# Side-chain chemistry at an antibody interface with thioredoxin reductase

How can an antibody grip a surface where acidic and basic side chains surround a few exposed hydrophobic ones? Burying the hydrophobic groups also strips water from nearby charges, which then need new partners. This site on a Flavobacteriaceae thioredoxin reductase poses that problem. All structures and binding effects here are computed, not measured, and may be mistaken.

The target, possibly a single domain of the enzyme: MNTIDLYGADWCPDCQRAKAYLKENNIDFNFVDVDLDKEATAKVEDINKGKRIIPTIIINEKPYTNPDNSVLASVLGINEQGRVILYGADWCPDCQRAKVFTR

The starting antibody Fv: VH: QVQLVQSGAEVKKPGSSVKVSCKASGGSFDNYMMSWVRQAPGQGLEWMGGIFPVTGYANYAQKFQGRVTITADESTSTAYMELSSLRSEDTAVYYCARLDKKIRAFDFWGQGTLVTVSS VL: DIVMTQSPDSLAVSLGERATINCKSSQSLYDLFYEKDVLAWYQQKPGQPPKLLIYWASTRFSGVPDRFSGSGSGTDFTLTISSLQAEDVAVYYCQQRLEENGTFGQGTKVEIK

Structure prediction before any mutation:
């Protein structure tokens, strides 16, 4: 069992993408809301050289700053081939890019 | 029970600033977003921005970016909204509202503060 | 910003009859993780602040009478008042909270016919 802490916010598109990906693949994780937690915010900023970059996902004590689904698949051993065939492409490339979320 | 009590009505001249307060009582202030929503006479609701008092992070609607500042004082459970460079079209009732993150909706609202901008 | 459009702008309904208010969003409000649409409905009576009626598109807030119901998904949502009462004369607003910039619909005024 992997230990997964996802530091993020509910309305962040990249956070929404990562949360949905983990849920779709039946991977349990702990969601830490950085809008409500000073210590969590400080941890994310420390990891990211003073910047609150979300999602920041800690997997087995290793931090990953805004990892895309292919990075998550590689780190967690998720078989993308069955999912790709079922959906025909990567899971929401535009969500992955987060171009609409620029604030 | 949660209550949001706002400061009183204000009459302002164009070009000035207004600062409205919103004091929360009867519940935790630190697990919610405190937002400001305005309503011009005969018009609809317009979200202006909000703050998470625990972390101090504030976000603003694009329309108000640069003119509005939202702050919070955790020790007094009070949020503030300051709107600068006032114009006659800023005449409105200004509401504070508490966003409950669990339901993602405004569960409690202040009574509103009328701000009138006139020469 | 996600644009929220309500219809109709105003509506007159006889006491005891059904009132139906529609709300459309410019993009899906479905949160894939929570498997719910992040849409709220508010009631604003004359001279009063808004009050929460419905959240997550269909869940009634505590103390809201069961004649109020929300339905819909994705981009199309409906607020229904099954038997209009005199105290239901108000303006009704939908709001999305999928994004941090939670935008409101323009409002629908409900009156007694």
């Amino acid at each position: 069992m992997n230990t997964i802490d996802l530091y993020g916010a509910d309305w962040c598109p990249d956070c929404q993408r990562a949360k949905a990906y983990l849920k779709e693949n039946n991977i349990d994780f702990n969601f830490v809301d950085v809008d409500l937690d000073k210590e969590a915010t400080a941890k994310v900023e420390d990891i990211n050289k003073g910047k609150r970059i979300i999602p920041t996902i800690i997997i087995n004590e290793k931090p990953y700053t805004n990892p895309d689904n292919s990075v998550l698949a590689s780190v967690l051993g998720i078989n993308e081939q069955g999912r790709v065939i079922l959906y025909g492409a990567d899971w929401c490339p535009d969500c992955q890019r987060a171009k609409v979320f620029t604030r | 029970q949660v209550q949001l009590v706002q400061s009183g009505a204000e009459v302002k001249k164009p070009g000035s600033s207004v600062k409205v307060s919103c004091k929360a009582s009867g519940g935790s202030f630190d697990n919610y977003m405190m937002s400001w929503v305005r309503q011009a006479p005969g018009q609809g609701l317009e979200w202006m921005g909000g703050i998470f008092p625990v972390t101090g992070y504030a976000n603003y609607a694009q329309k108000f970016q640069g003119r509005v500042t939202i702050t919070a004082d955790e020790s007094t459970s009070t949020a503030y909204m300051e709107l600068s460079s006032l114009r006659s079209e800023d005449t409105a009732v200004y509401y504070c509202a508490r966003l409950d993150k669990k339901i993602r909706a405004f569960d409690f609202w202040g009574q509103g503060t009328l701000v009138t901008v006139s020469s | 910003d996600i644009v929220m459009t309500q219809s109709p702008d105003s509506l007159a309904v006889s006491l005891g009859e059904r009132a139906t208010i529609n709300c459309k969003s410019s993009q899906s409000l479905y949160d894939l993780f929570y498997e719910k649409d992040v849409l709220a409905w508010y009631q604003q009576k004359p001279g009063q602040p808004p009050k929460l009626l419905i959240y997550w598109a269909s869940t009634r807030f505590s103390g809201v009478p069961d004649r109020f119901s929300g339905s819909g998904s994705g981009t199309d949502f409906t607020l229904t008042i099954s038997s209009l009462q005199a105290e239901d004369v108000a303006v009704y607003y939908c709001q999305q909270r999928l994004e941090e910039n939670g935008t409101f619909g323009q409002g629908t005024k409900v009156e007694i016919k």

Numbering is sequential along each chain. Antibody residues are marked VH or VL, and unmarked residues are the target's.

At the start, VH Phe52 lies against the target's Trp11, Asp35 and Leu36, and VH Lys101 pairs with Asp33 and Asp35. VL Phe33 rests on Lys19, Lys23 and Phe29. The best design so far, initially this one, is called the reference.

## 1. VH 52 and VL 99

With the starting design as the baseline, VH Phe52 to Tyr plus VL Glu99 to Gly raises predicted affinity. The tyrosine stays against Asp35 and Leu36 but leaves Trp11, and VL Tyr34 gains a hydrogen bond to Lys19. VL 99 only grazes Trp11 either way, though removing its charge may help near an acidic patch. Both mutations enter the reference.

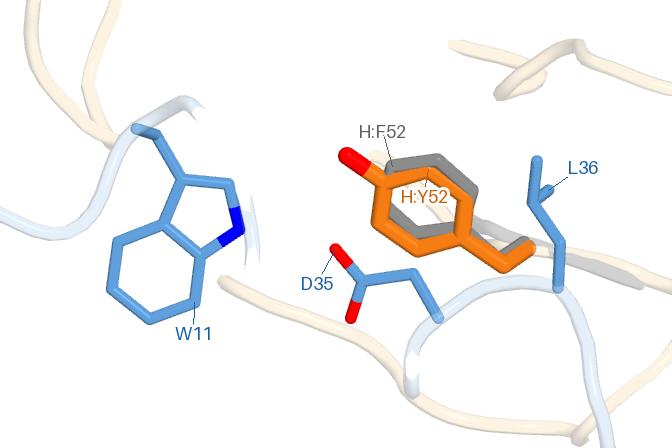
VH Phe52 to Tyr, with the old side chain gray, the new one orange, and target Trp11, Asp35 and Leu36 blue. In every panel, a dashed line is a polar contact in that particular model; a bond that most other predictions lack is treated as absent in the text.

## 2. VL 33 and 98

Swapped into the reference, VL Phe33 to Asn and VL Leu98 to Tyr severely impair modelled binding. The small, polar asparagine keeps Lys19 but loses Phe29 and Lys23, including a backbone hydrogen bond. VL 98 loses its backbone hydrogen bond to Gln16. Either loss could be responsible.

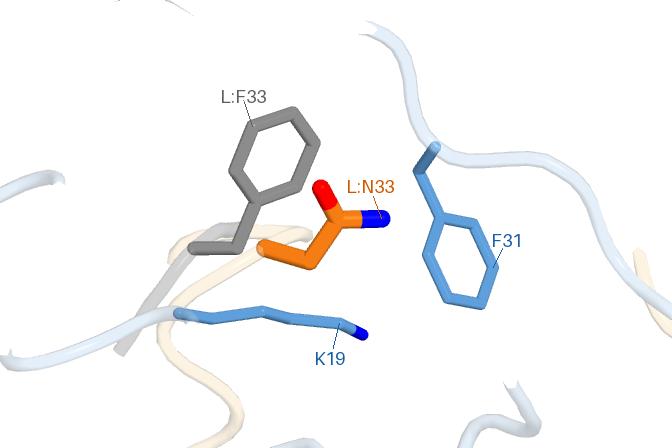
VL Phe33 to Asn near target Lys19 and Phe31, with the old binder laid onto the new pose.

## 3. VH 57 and VL 33, 34

Next come VH Tyr57 to His, VL Phe33 to Tyr and VL Tyr34 to Glu; predicted binding rises. Where tyrosine simply leaned on Arg52, histidine, which can both donate and accept hydrogen bonds, bonds to Asp35 and Arg52 and reaches Thr41. VL Tyr33 adds Ala20, while VL 34 gives up its bonds to Asp10 and Lys19. VH Lys101 trades Asp35 for Asp10. All three mutations are carried forward.

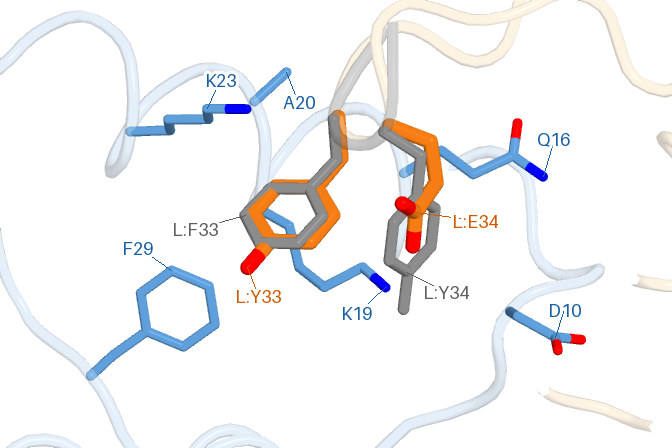
VL Phe33 to Tyr and VL Tyr34 to Glu, with target Asp10, Lys19, Ala20, Lys23 and Phe29.

## 4. VH 30, 104 and VL 33, 35

Against the reference, VH Asp30 to Arg, VH Arg104 to Glu, VL Tyr33 to Phe and VL Glu35 to Asp sharply lower predicted affinity. VH Arg104 hydrogen-bonds to the Asp10 backbone; glutamate instead brings like charges together. The shorter VL Asp35 loses the salt bridge to Lys23, and the VL 33 ring covers less. Poorer charge pairing is a likely cause.

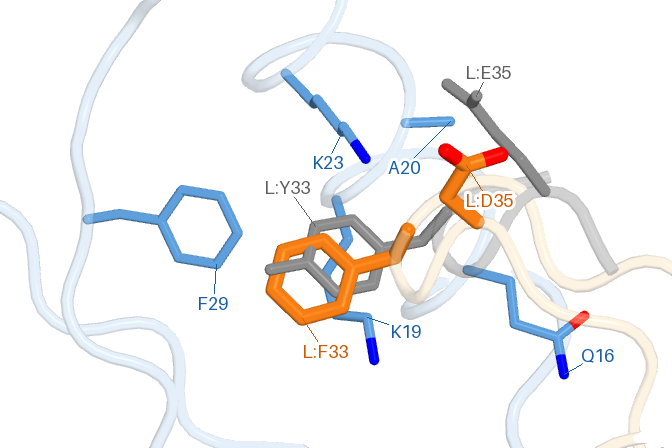
VL Tyr33 to Phe and VL Glu35 to Asp, with target Lys19, Ala20, Lys23 and Phe29.

## 5. VH 32, 57, 101 and VL 31

Introducing VH Tyr32 to Met, VH His57 to Asn, VH Lys101 to Asp and VL Asp31 to Asn greatly impairs predicted binding. No reliable complex emerges, so the new contacts are unknown. Charge reversal is the natural suspect, since VH Lys101 pairs with Asp10 and Asp33 in the reference.

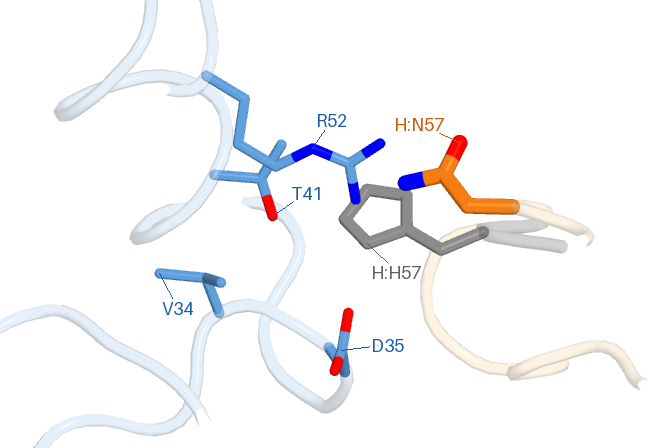
VH His57 to Asn laid onto the earlier pose, near target Asp35, Thr41 and Arg52.

## 6. VH 32, 104 and VL 31, 98

This design combines VH Tyr32 to Gln, VH Arg104 to Gly, VL Asp31 to Thr and VL Leu98 to Met; modelled binding drops. Glycine has no side chain to reach Asp10. VL 31 and 98 loosen their hold on Gln16, although new backbone bonds to it from VL 32 and 33 may partly compensate.

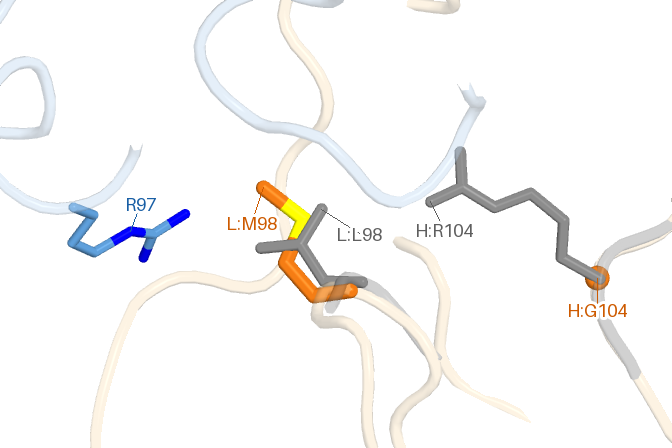
VL Leu98 to Met and VH Arg104 to Gly, with target Arg97 and the old binder laid onto the new pose.

## 7. VH 31, 52, 55 and VL 99

Relative to the reference, VH Asn31 to Tyr, VH Tyr52 to Leu, VH Thr55 to Asp and VL Gly99 to Ser lower predicted affinity steeply. The complex cannot be placed with confidence. In the reference, VH Thr55 bonds to the Asp35 backbone and lies beside Asp37, so an aspartate there may be repelled.

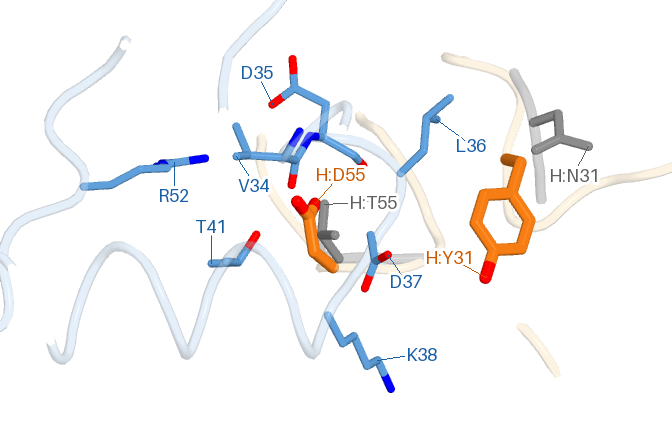
VH Thr55 to Asp and VH Asn31 to Tyr laid onto the earlier pose, near target Asp35, Leu36, Asp37 and Lys38.

## 8. VL 32, 35, 100

Placed in the reference, VL Leu32 to Glu, VL Glu35 to Tyr and VL Glu100 to Gly badly impair modelled binding. The tyrosine replaces the Lys23 salt bridge with a neutral hydrogen bond, and glycine leaves little against Trp11. VL 32 loses its light contact, and the bond from VH Arg104 to Asp10 also goes.

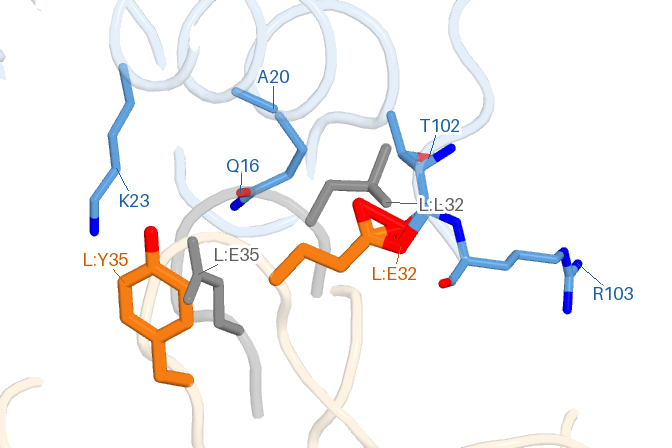
VL Leu32 to Glu and VL Glu35 to Tyr, with target Gln16, Ala20 and Lys23.

## 9. VH 52 and VL 31

With VH Tyr52 to Gln and VL Asp31 to Thr, predicted binding drops sharply. Threonine still meets Gln16, but glutamine loses Leu36, and VH His57 lets go of Asp35 and Thr41. A flexible amide probably covers a leucine less well than a ring does.

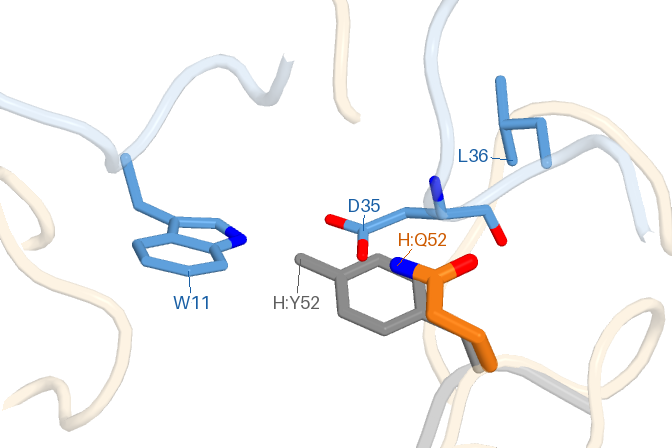
VH Tyr52 to Gln, with target Trp11, Asp35 and Leu36.

## 10. VH 57 and VL 33, 99

Compared with the reference, VH His57 to Arg, VL Tyr33 to Phe and VL Gly99 to Gln keep predicted affinity near baseline. Arginine gains a salt bridge to Asp35 but sits near the like-charged Arg52, and VH Thr55 loses much of its grip. These effects may cancel. Phenylalanine retains the tyrosine's contacts, suggesting that the hydroxyl is dispensable.

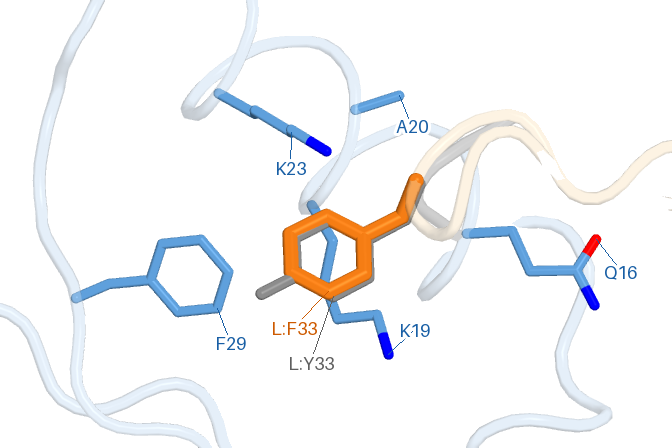
VL Tyr33 to Phe, with target Lys19, Ala20, Lys23 and Phe29.

## 11. VH 101, 104 and VL 98

Swapped in together, VH Lys101 to Arg, VH Arg104 to Tyr and VL Leu98 to Lys strongly impair modelled binding. Arginine preserves the salt bridges to Asp10 and Asp33 but loses Leu36. Tyrosine still bonds to Asp10, though without a positive charge, and VL 98 loses its backbone bond to Gln16. Keeping those salt bridges is apparently not enough.

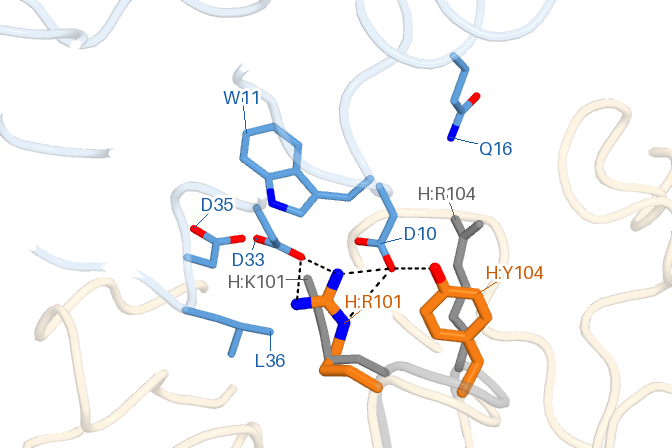
VH Lys101 to Arg and VH Arg104 to Tyr, with target Asp10, Asp33 and Leu36.

## 12. VH 52 and VL 100

Here the mutations are VH Tyr52 to Trp and VL Glu100 to Arg; predicted binding holds about steady. Tryptophan keeps a ring against Leu36 and adds a hydrogen bond to Asp35, while VH His57 shifts its bonding from Arg52 toward Val34 and Thr41. Arginine rests on Trp11 as glutamate does, so length may matter more than charge there.

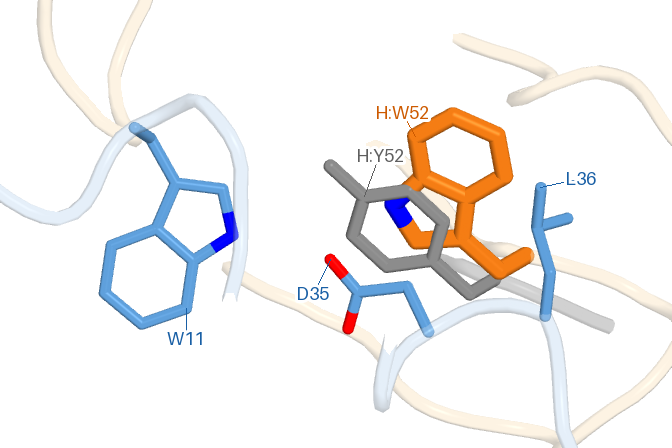
VH Tyr52 to Trp, with target Trp11, Asp35 and Leu36.

## 13. VH 30, 33, 34 and VL 97

Taking the reference as the baseline, VH Asp30 to Asn, VH Met33 to Lys, VH Met34 to Tyr and VL Arg97 to Ser raise predicted affinity. VH 30 only brushes Leu36, and the others make no lasting target contact before or after. Framework VH Glu74 regains its original salt bridge to Lys38, but the contacts do not otherwise explain the gain. All four join the reference.

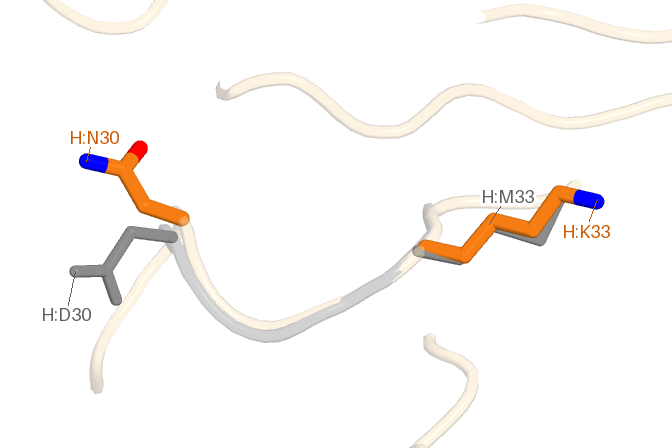
VH Asp30 to Asn and VH Met33 to Lys, with no target residue close enough to draw.

## 14. VH 52, 101 and VL 31

In this new reference, VH Tyr52 to Lys, VH Lys101 to His and VL Asp31 to Lys severely impair predicted binding. No dependable arrangement is found. The design removes the ring over Leu36, and a short, mostly neutral histidine is probably a poor partner for Asp10 and Asp33.

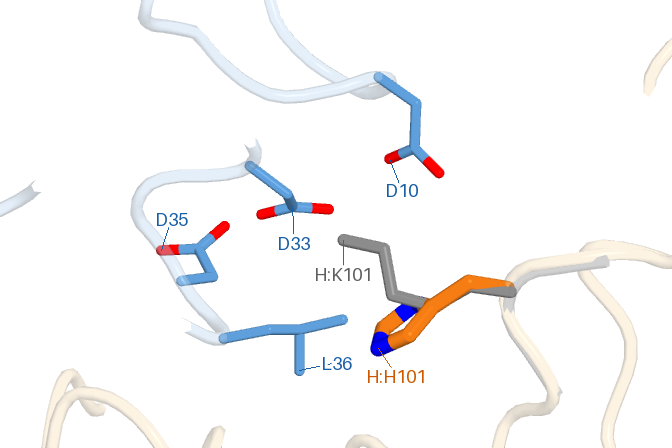
VH Lys101 to His laid onto the earlier pose, near target Asp10, Asp33, Asp35 and Leu36.

## 15. VH 30, 104 and VL 31, 99

Now take VH Asn30 to Asp, VH Arg104 to Gln, VL Asp31 to Leu and VL Gly99 to Ser; modelled binding falls steeply. The antibody shifts on the target. VH Asp30 gains a salt bridge to Lys38, but VH 104 nearly leaves Asp10, VL 31 leaves Gln16, and VH Thr55 loses its bond to Asp35. The new ion pair seemingly cannot repay these losses.

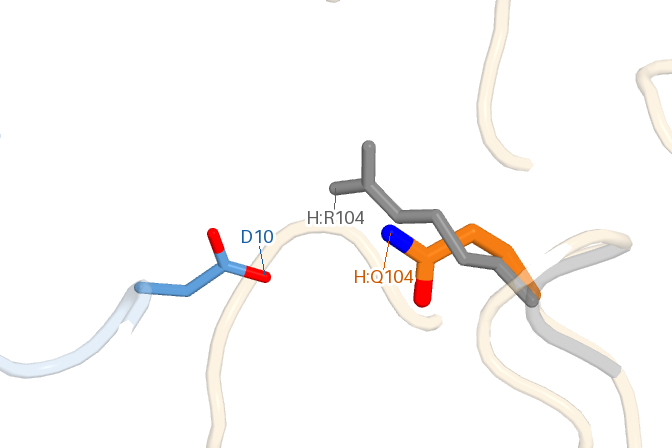
VH Arg104 to Gln near target Asp10, with the old binder laid onto the new pose.

## 16. VH 52 and VL 31, 99, 100

Set against the reference, VH Tyr52 to Lys, VL Asp31 to Asn, VL Gly99 to Pro and VL Glu100 to Gln greatly lower predicted affinity. The model settles on no trustworthy complex. The ring over Leu36 is again gone, and proline may distort the VL loop beside Trp11.

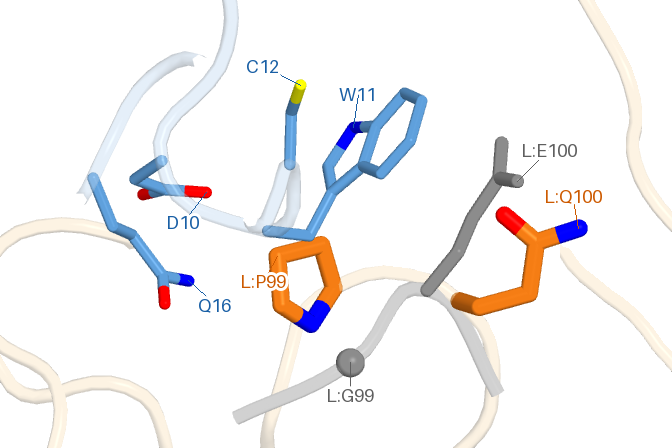
VL Gly99 to Pro and VL Glu100 to Gln laid onto the earlier pose, near target Asp10, Trp11 and Gln16.

## 17. VL 99 and 100

Substituted into the reference, VL Gly99 to Pro and VL Glu100 to Asp heavily impair modelled binding. Both new residues touch Trp11, yet VL Asp31 leaves Gln16, VL Tyr33 leaves Ala20, and VH Arg104 trades its Asp10 backbone bond for a salt bridge. A stiffer loop with a shorter side chain may disturb its neighbours.

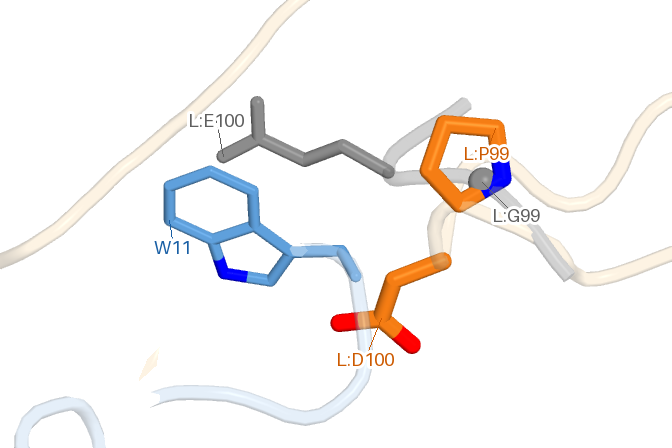
VL Glu100 to Asp and VL Gly99 to Pro near target Trp11, with the old binder laid onto the new pose.

## 18. VL 31 and 99

With VL Asp31 to Pro and VL Gly99 to Glu, predicted binding drops. Proline keeps the Gln16 contact and VL 99 still only skims Trp11, so direct contacts explain little. Elsewhere, Asp35 exchanges VH His57 for VH Tyr52 and VH Lys101 as partners. The result fits design 1, where removing this glutamate accompanies a predicted gain, but neither isolates it.

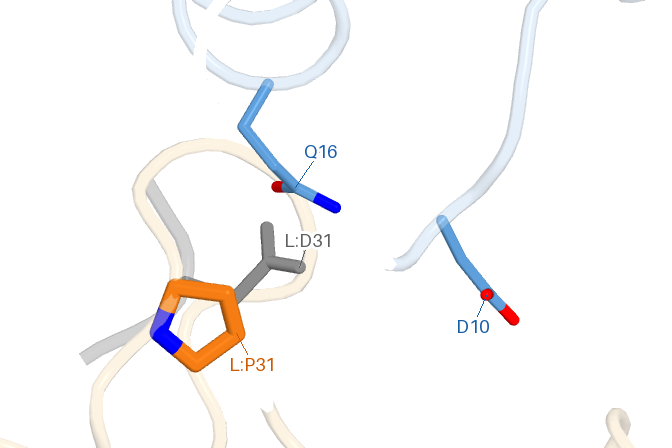
VL Asp31 to Pro, with target Asp10 and Gln16.

## What the predictions favor

Design 13 is the best overall, with a confidently modelled interface and predicted binding far better than at the start. It carries the mutations of designs 1, 3 and 13.

Its sequence: VH: QVQLVQSGAEVKKPGSSVKVSCKASGGSFNNYKYSWVRQAPGQGLEWMGGIYPVTGHANYAQKFQGRVTITADESTSTAYMELSSLRSEDTAVYYCARLDKKIRAFDFWGQGTLVTVSS VL: DIVMTQSPDSLAVSLGERATINCKSSQSLYDLYEEKDVLAWYQQKPGQPPKLLIYWASTRFSGVPDRFSGSGSGTDFTLTISSLQAEDVAVYYCQQSLGENGTFGQGTKVEIK

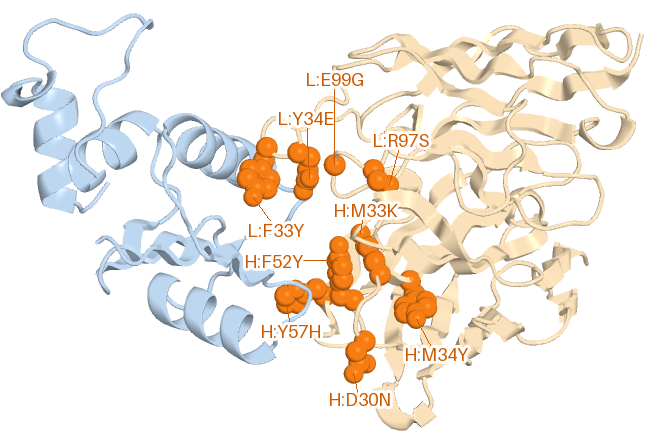
The final complex, with the target pale blue, the binder pale orange and side chains that differ from the start as orange spheres.

Every design changes several residues, so preferences at single positions are inferences. The predictions favor aromatic rings at VH 52, over Leu36, and at VL 33, over Lys19, Lys23 and Phe29. They favor VH Lys101 and VH Arg104 facing the acidic patch around Asp10 and Asp33, with VL Glu35 reaching Lys23 and VH Glu74 reaching Lys38.

The loop around Asp35 suits VH Thr55 and VH His57, with arginine apparently tolerated at VH 57. Gln16 is best served by keeping VL Asp31 and VL Leu98, and Trp11 by a long side chain at VL 100. The predictions argue against losing either ring, placing acids at VH 55, 101 or 104, shortening VL 35, and putting proline at VL 99.